A tryptophan on a loop beside a short stretch of β-strands is the landmark of this site on MbtH, a small bacterial protein. From there the surface runs across the strands to an acidic helix and a loop bearing isoleucine and proline. A 94-residue minibinder covers it with its second and third helices. All structures here are modelled, and each effect comes from comparing computed interfaces rather than from measurement.

Target: MSNRYIVAVNDEEQHALWPEGTPLPAGWREEGFSGTEEECTAHVDSVWPDIRPLSLRTSLAARGGAR

Starting binder: PSREEMLRIVDERMREGEEFYRFVLNNLDLSGEERRNVRLAYEAFSGNAELVRNLIARGEVKSDAKFLRLLRFMLKGYEGMVALFMELIKEKLQ

Backbone model:
Amino acid sequence: MSNRYIVAVNDEEQHALWPEGTPLPAGWREEGFSGTEEECTAHVDSVWPDIRPLSLRTSLAARGGAR
Amino acid sequence: PSREEMLRIVDERMREGEEFYRFVLNNLDLSGEERRNVRLAYEAFSGNAELVRNLIARGEVKSDAKFLRLLRFMLKGYEGMVALFMELIKEKLQ
């Protein structure tokens, strides 16, 4: 049993932890960071501050309060 | 909270997320791209939630502080999923 995880990321910049050594589902790729769950959750908190999917953030910014 | 209560809290949130996911898939007319994005958002939440659930079930969560940190982490994905789903509902059902 591994206590190690990898950080996975998708094209919407959403992040998830995945047990090291198991295959990722379609649409997910390794972000490059790995470690214990504590290390990985801290990493994700630092790199994924806006939890809204990228396409939603982009759409809302384009519409803004002005449109 | 006890291990049993921690599991109940996580399992309830997982059930709520799955129900919302199925609602969106079954009741909105989604494009292929929209359907893919709905799945990815659900997987971001559900994958992290399952990780947290497994840590609790294995007895690896022994303090309130650790439970709250992990709960906040999994709810990050939930909130992102809900934000997307609510925007799709607004766009499709206005």

## Mutant 1: Ala44 to Met

Swapping Ala44 to Met in the binder's second helix is predicted to impair binding severely. The alanine's methyl group rests against the target's Gln14 and Trp28. With methionine the complex cannot be modelled reliably, which suggests too little room for a long side chain.

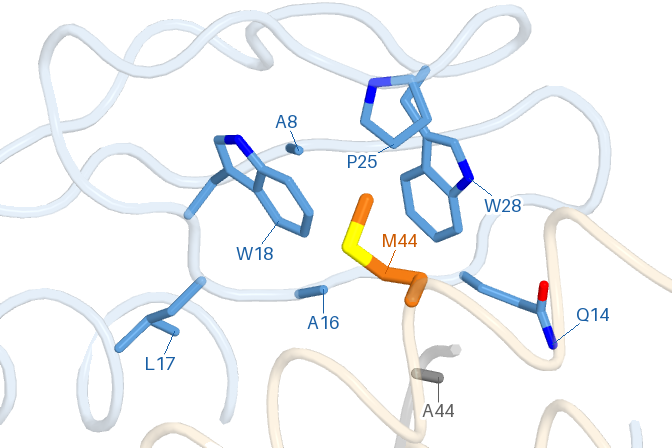
Ala44 to Met near Gln14 and Trp28, with the old side chain gray, the new one orange and target residues blue. Dashes in these pictures mark polar contacts in a single prediction; the text follows the consensus of the predictions, so the two can differ.

## Mutant 2: Asn37 to Thr

Asn37 to Thr, earlier in the same helix, is predicted to boost binding greatly. Asparagine only leans on the target's Glu12, whereas threonine also hydrogen-bonds to it, a natural pairing of hydroxyl and carboxylate. The binder's Leu40 gives up Trp28 but gains contact with Glu12 and a backbone hydrogen bond to the target's Asn10. This mutant becomes the running best.

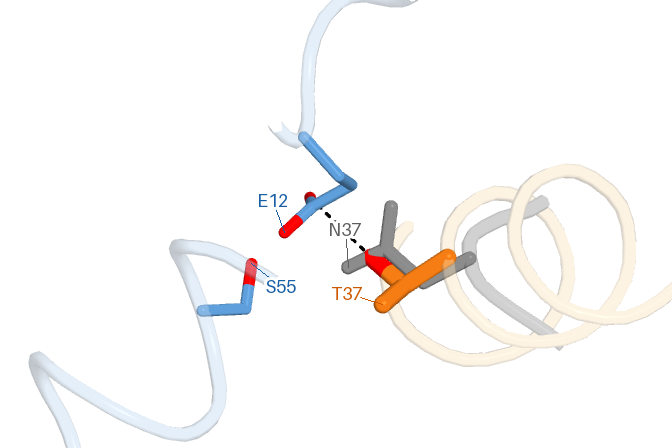
Asn37 to Thr, with the target's Glu12 and Ser55.

## Mutant 3: Ala44 to Val, Leu51 to Arg, Lys76 to Gly

Together, Ala44 to Val, Leu51 to Arg and Lys76 to Gly are expected to hurt badly, and no dependable pose emerges. Valine adds bulk beside the target's Trp28, and arginine puts a charge where leucine met Tyr5 and Leu17. In the third helix, glycine removes a side chain that paired with the target's Asp45 and lay against Trp48 and Ile51. Any of these could be responsible.

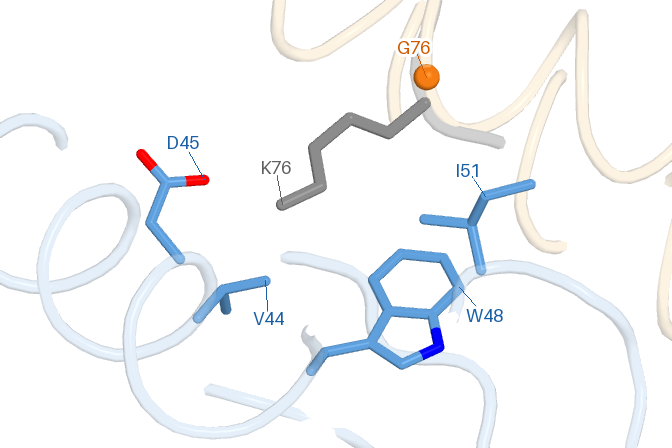
Lys76 to Gly, laid onto the earlier design's pose, near the target's Asp45, Trp48 and Ile51.

## Mutant 4: Arg39 to Ile

The predicted effect of Arg39 to Ile is about neutral. Arginine reaches from the second helix to hydrogen-bond with the backbone of the target's Ala26, while isoleucine finds no lasting partner. That bond appears dispensable, and the running best keeps its arginine.

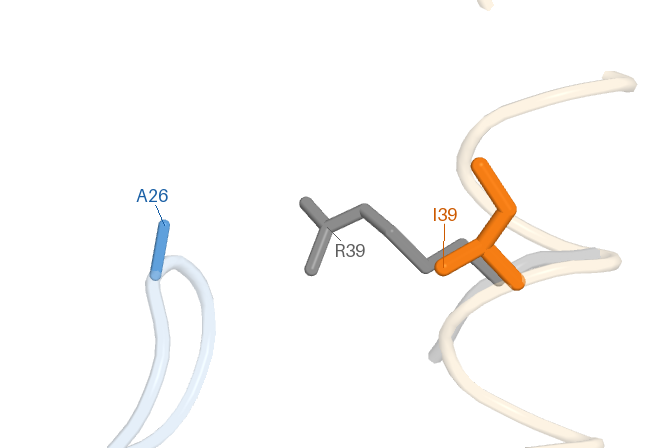
Arg39 to Ile beside the target's Ala26.

## Mutant 5: Phe73 to Met

Phe73 to Met, in the third helix, is predicted to destabilize the complex sharply. The ring spans the target's Leu17, Thr41 and Val44; methionine retains Leu17 and Thr41 but loses Val44. A broad, rigid ring probably fills this patch better than a flexible chain.

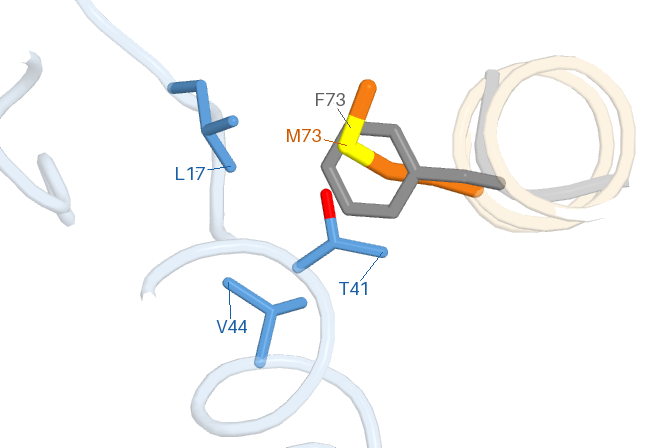
Phe73 to Met among the target's Leu17, Thr41 and Val44.

## Mutant 6: Glu43 to Asp

Shortening Glu43 to Asp is predicted to diminish binding. Glutamate lies against the target's Trp28 and hydrogen-bonds to it. Aspartate still touches the ring but seems too short to make the bond. Nearby, the binder's Arg39 lets go of Ala26, and Leu40 loses its Asn10 hydrogen bond and its Glu12 contact.

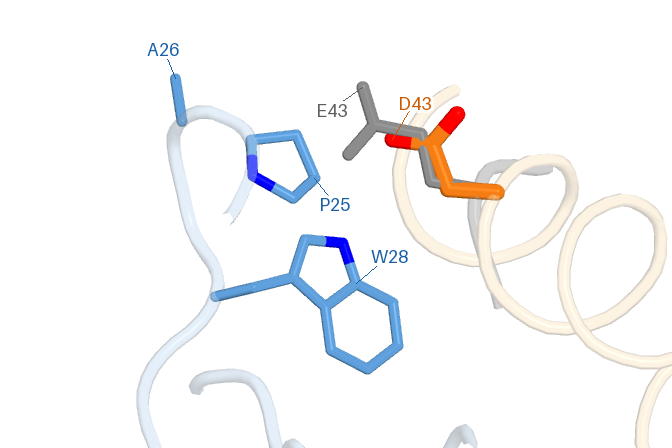
Glu43 to Asp, with the target's Pro25, Ala26 and Trp28.

## Mutant 7: Leu40 to Arg, Ala44 to Met, Leu84 to Tyr

For Leu40 to Arg, Ala44 to Met and Leu84 to Tyr combined, the predicted effect is strongly negative. Leu40 had nestled among the target's Asn10, Glu12 and Gly27, and Leu84 against Pro53, but the new arrangement is too uncertain to interpret. Met44 did comparable harm alone, so little can be concluded about the other swaps.

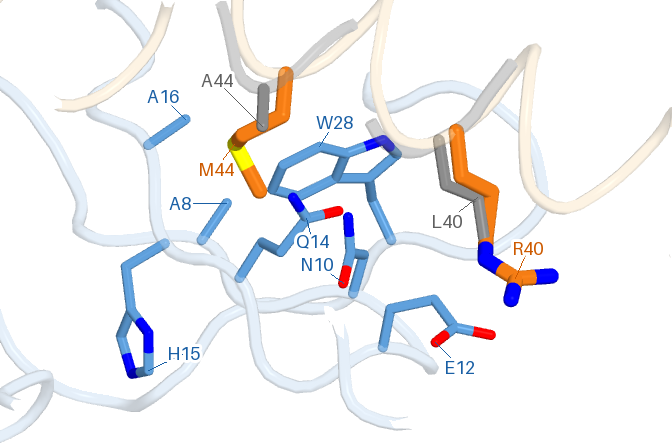
Leu40 to Arg and Ala44 to Met, laid onto the earlier design's pose, near the target's Asn10, Gln14 and Trp28.

## Mutant 8: Lys66 to His

Lys66 to His, in the third helix, is predicted to leave binding essentially unchanged. Lysine only grazes the target's Glu37 and Glu38. Histidine hydrogen-bonds to the former and rests on the latter, while the binder's Lys62 and Arg69 gain salt bridges to Glu38. These additions bring no evident benefit, perhaps because water competes for such polar groups, and the swap is not kept.

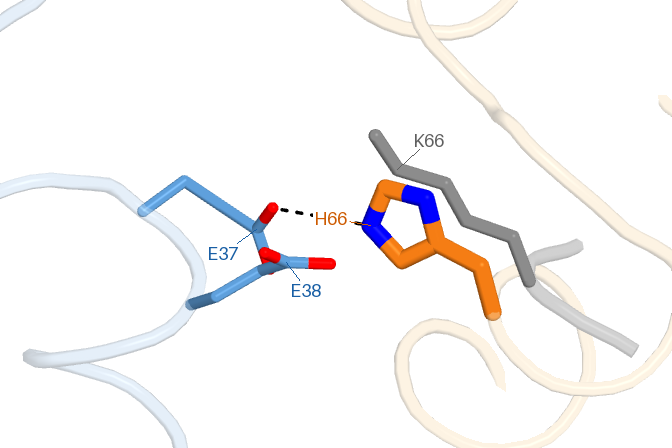
Lys66 to His beside the target's Glu37 and Glu38.

## Mutant 9: Ala44 to His

Ala44 to His is expected to hurt greatly. As with methionine, no credible pose is found. Both a ring and a flexible chain fare poorly here, pointing to size as the constraint beside the target's Gln14 and Trp28.

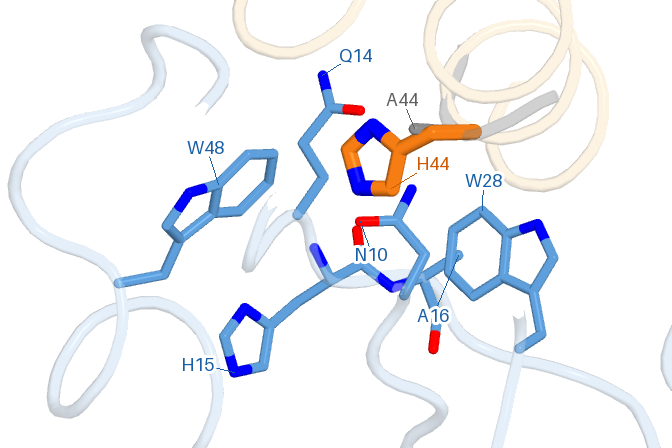
Ala44 to His, laid onto the earlier design's pose, near the target's Gln14 and Trp28.

## Mutant 10: Glu43 to Trp

A large drop in binding is predicted for Glu43 to Trp. The new ring touches the target's Trp18 and Pro25 as well as Trp28, but the hydrogen bond to Trp28 disappears. The binder's Arg39 and Leu40 lose the same contacts as with aspartate. Glutamate's reach and polar tip apparently matter more than added surface.

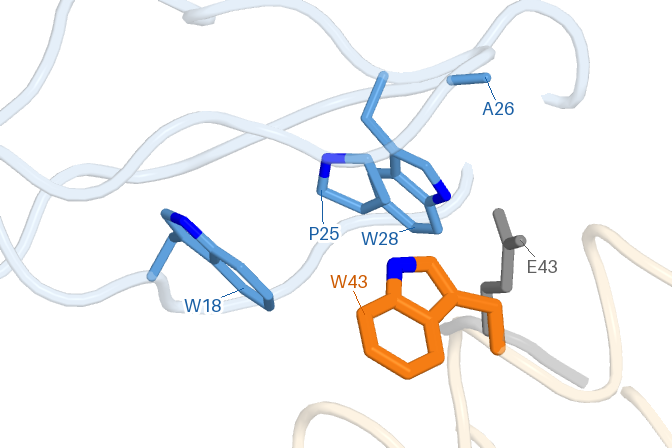
Glu43 to Trp among the target's Trp18, Pro25 and Trp28.

## Mutant 11: Gly47 to Ala

Gly47 to Ala, in the second helix, is predicted to improve binding. Glycine has no persistent contact, whereas the added methyl meets the target's Trp18. It likely fills a small gap, and alanine also favors helix formation. The swap joins Thr37 in the running best.

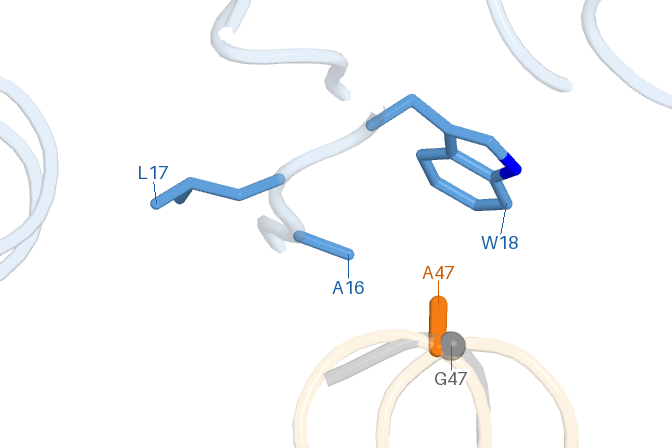
Gly47 to Ala near the target's Ala16, Leu17 and Trp18.

## Mutant 12: Arg39 to Lys, Arg69 to Asp, Gly80 to Asn

Arg39 to Lys, Arg69 to Asp and Gly80 to Asn are jointly predicted to diminish binding greatly. Lys39 misses the target's Ala26, a loss tolerated earlier. Asp69 forfeits a salt bridge to Glu37 and a hydrogen bond to Thr41, bringing negative charge toward that acidic target helix. Asn80 gains packing against the target's Trp48 and Ile51. The charge reversal is a plausible cause, though it is not tested alone.

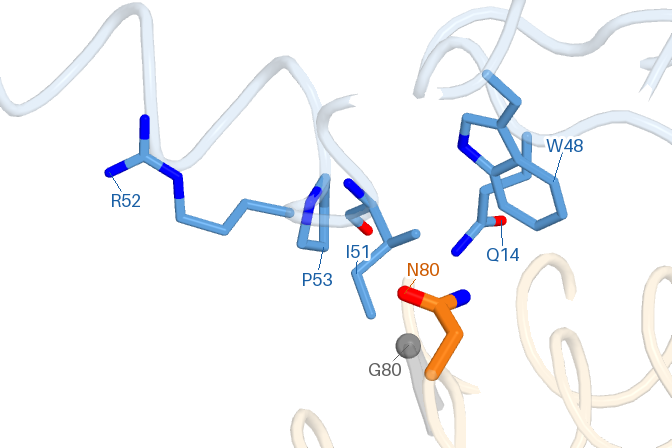
Gly80 to Asn near the target's Trp48, Ile51 and Pro53.

## Mutant 13: Ala83 to Leu, Leu84 to Tyr, Glu91 to Arg

Ala83 to Leu, Leu84 to Tyr and Glu91 to Arg, all late in the third helix, are together predicted to stabilize the complex. Leu83 brushes the target's Ile51, Arg52 and Leu56, and Tyr84 keeps leucine's contacts with Pro53 and Leu56. Arg91 lies against the target's Arg63 despite their like charges, and the binder's Glu79 now meets Ile51. Fuller coverage may help, but the contacts single out no swap. All three enter the running best.

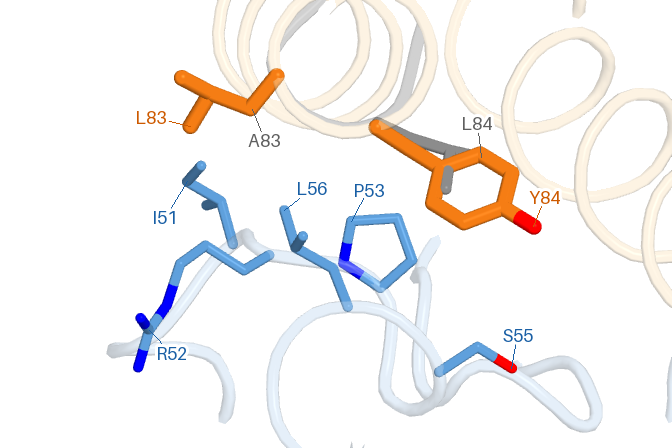
Leu84 to Tyr and Ala83 to Leu, with the target's Ile51, Pro53 and Leu56.

## Mutant 14: Arg36 to Asn, Phe73 to Lys, Glu79 to Tyr

Combining Arg36 to Asn, Phe73 to Lys and Glu79 to Tyr is predicted to impair binding heavily. Asn36 loses the salt bridge to the target's Asp11, and Tyr79 loses Ile51. Lys73 keeps Thr41 but abandons the nonpolar Leu17 and Val44. This fits the earlier result with Met73, although the blame may be shared.

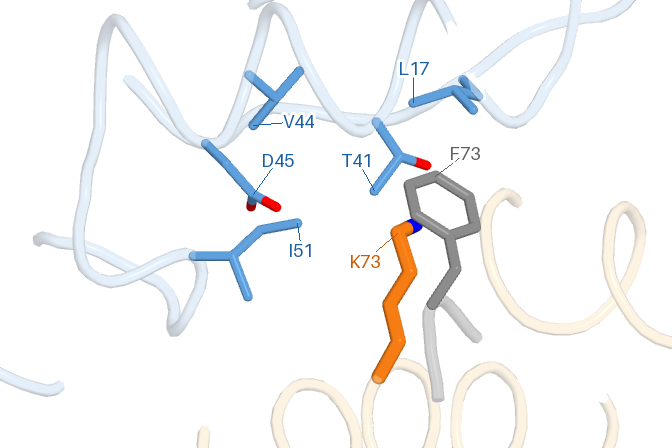
Phe73 to Lys among the target's Leu17, Thr41 and Val44.

## Mutant 15: Leu40 to Lys, Leu83 to Ile, Glu87 to Met

With Leu40 to Lys, Leu83 to Ile and Glu87 to Met, the predicted effect is very negative. Lys40 pairs with the target's Asp11 as the binder's Arg36 loses that partner, and it surrenders Glu12, Gly27 and the hydrogen bond to Asn10. Ile83 makes the same faint contacts as leucine. Met87 stays on the target's Leu56 but cannot form glutamate's salt bridge to Arg63. The losses at either end could contribute.

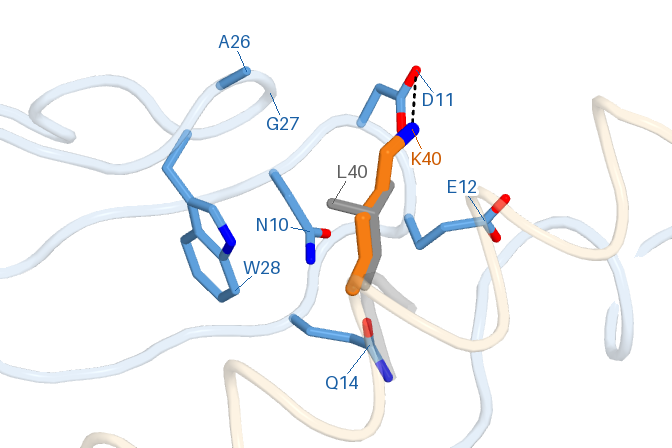
Leu40 to Lys near the target's Asn10, Asp11, Glu12 and Gly27.

## Mutant 16: Arg58 to Asn

Arg58 to Asn is expected to make little difference. Arginine, late in the second helix, hydrogen-bonds to the target's Tyr5, and the shorter asparagine holds no contact. This bond seems to contribute little, and the running best stands.

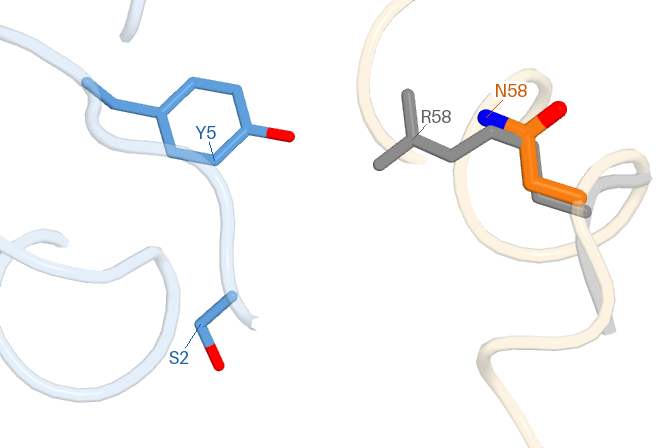
Arg58 to Asn near the target's Ser2 and Tyr5.

## What the target asks of a binder

The overall best is mutant 13, carrying Thr37, Ala47, Leu83, Tyr84 and Arg91. It has a confidently modelled interface and is predicted to bind far better than the starting design.

Final binder: PSREEMLRIVDERMREGEEFYRFVLNNLDLSGEERRTVRLAYEAFSANAELVRNLIARGEVKSDAKFLRLLRFMLKGYEGMVLYFMELIKRKLQ

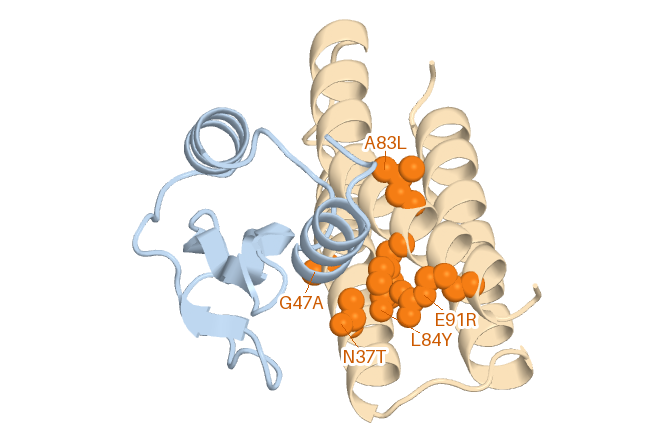
The whole final complex, with the target pale blue, the binder pale orange and side chains that differ from the start as orange spheres.

On the binder's second helix, the predictions favor threonine at 37 for the target's Glu12, full-length glutamate at 43 for Trp28, and alanine at 44 and 47, facing Trp28 and Trp18. On the third, they favor phenylalanine at 73 over the target's Leu17 and Val44, and the Leu83, Tyr84 and Arg91 set. They also support, through combined swaps only, keeping the binder's Leu40 and Leu51, the basic Arg36, Arg69 and Lys76 opposite target acids, and Glu87 opposite Arg63.

The clearest things to avoid are bulk at 44, losing the hydrogen bond at 43, and giving up the ring at 73. Polar contacts from binder positions 39, 58 and 66 barely alter predicted binding, so where a contact sits appears to matter more than how many are made.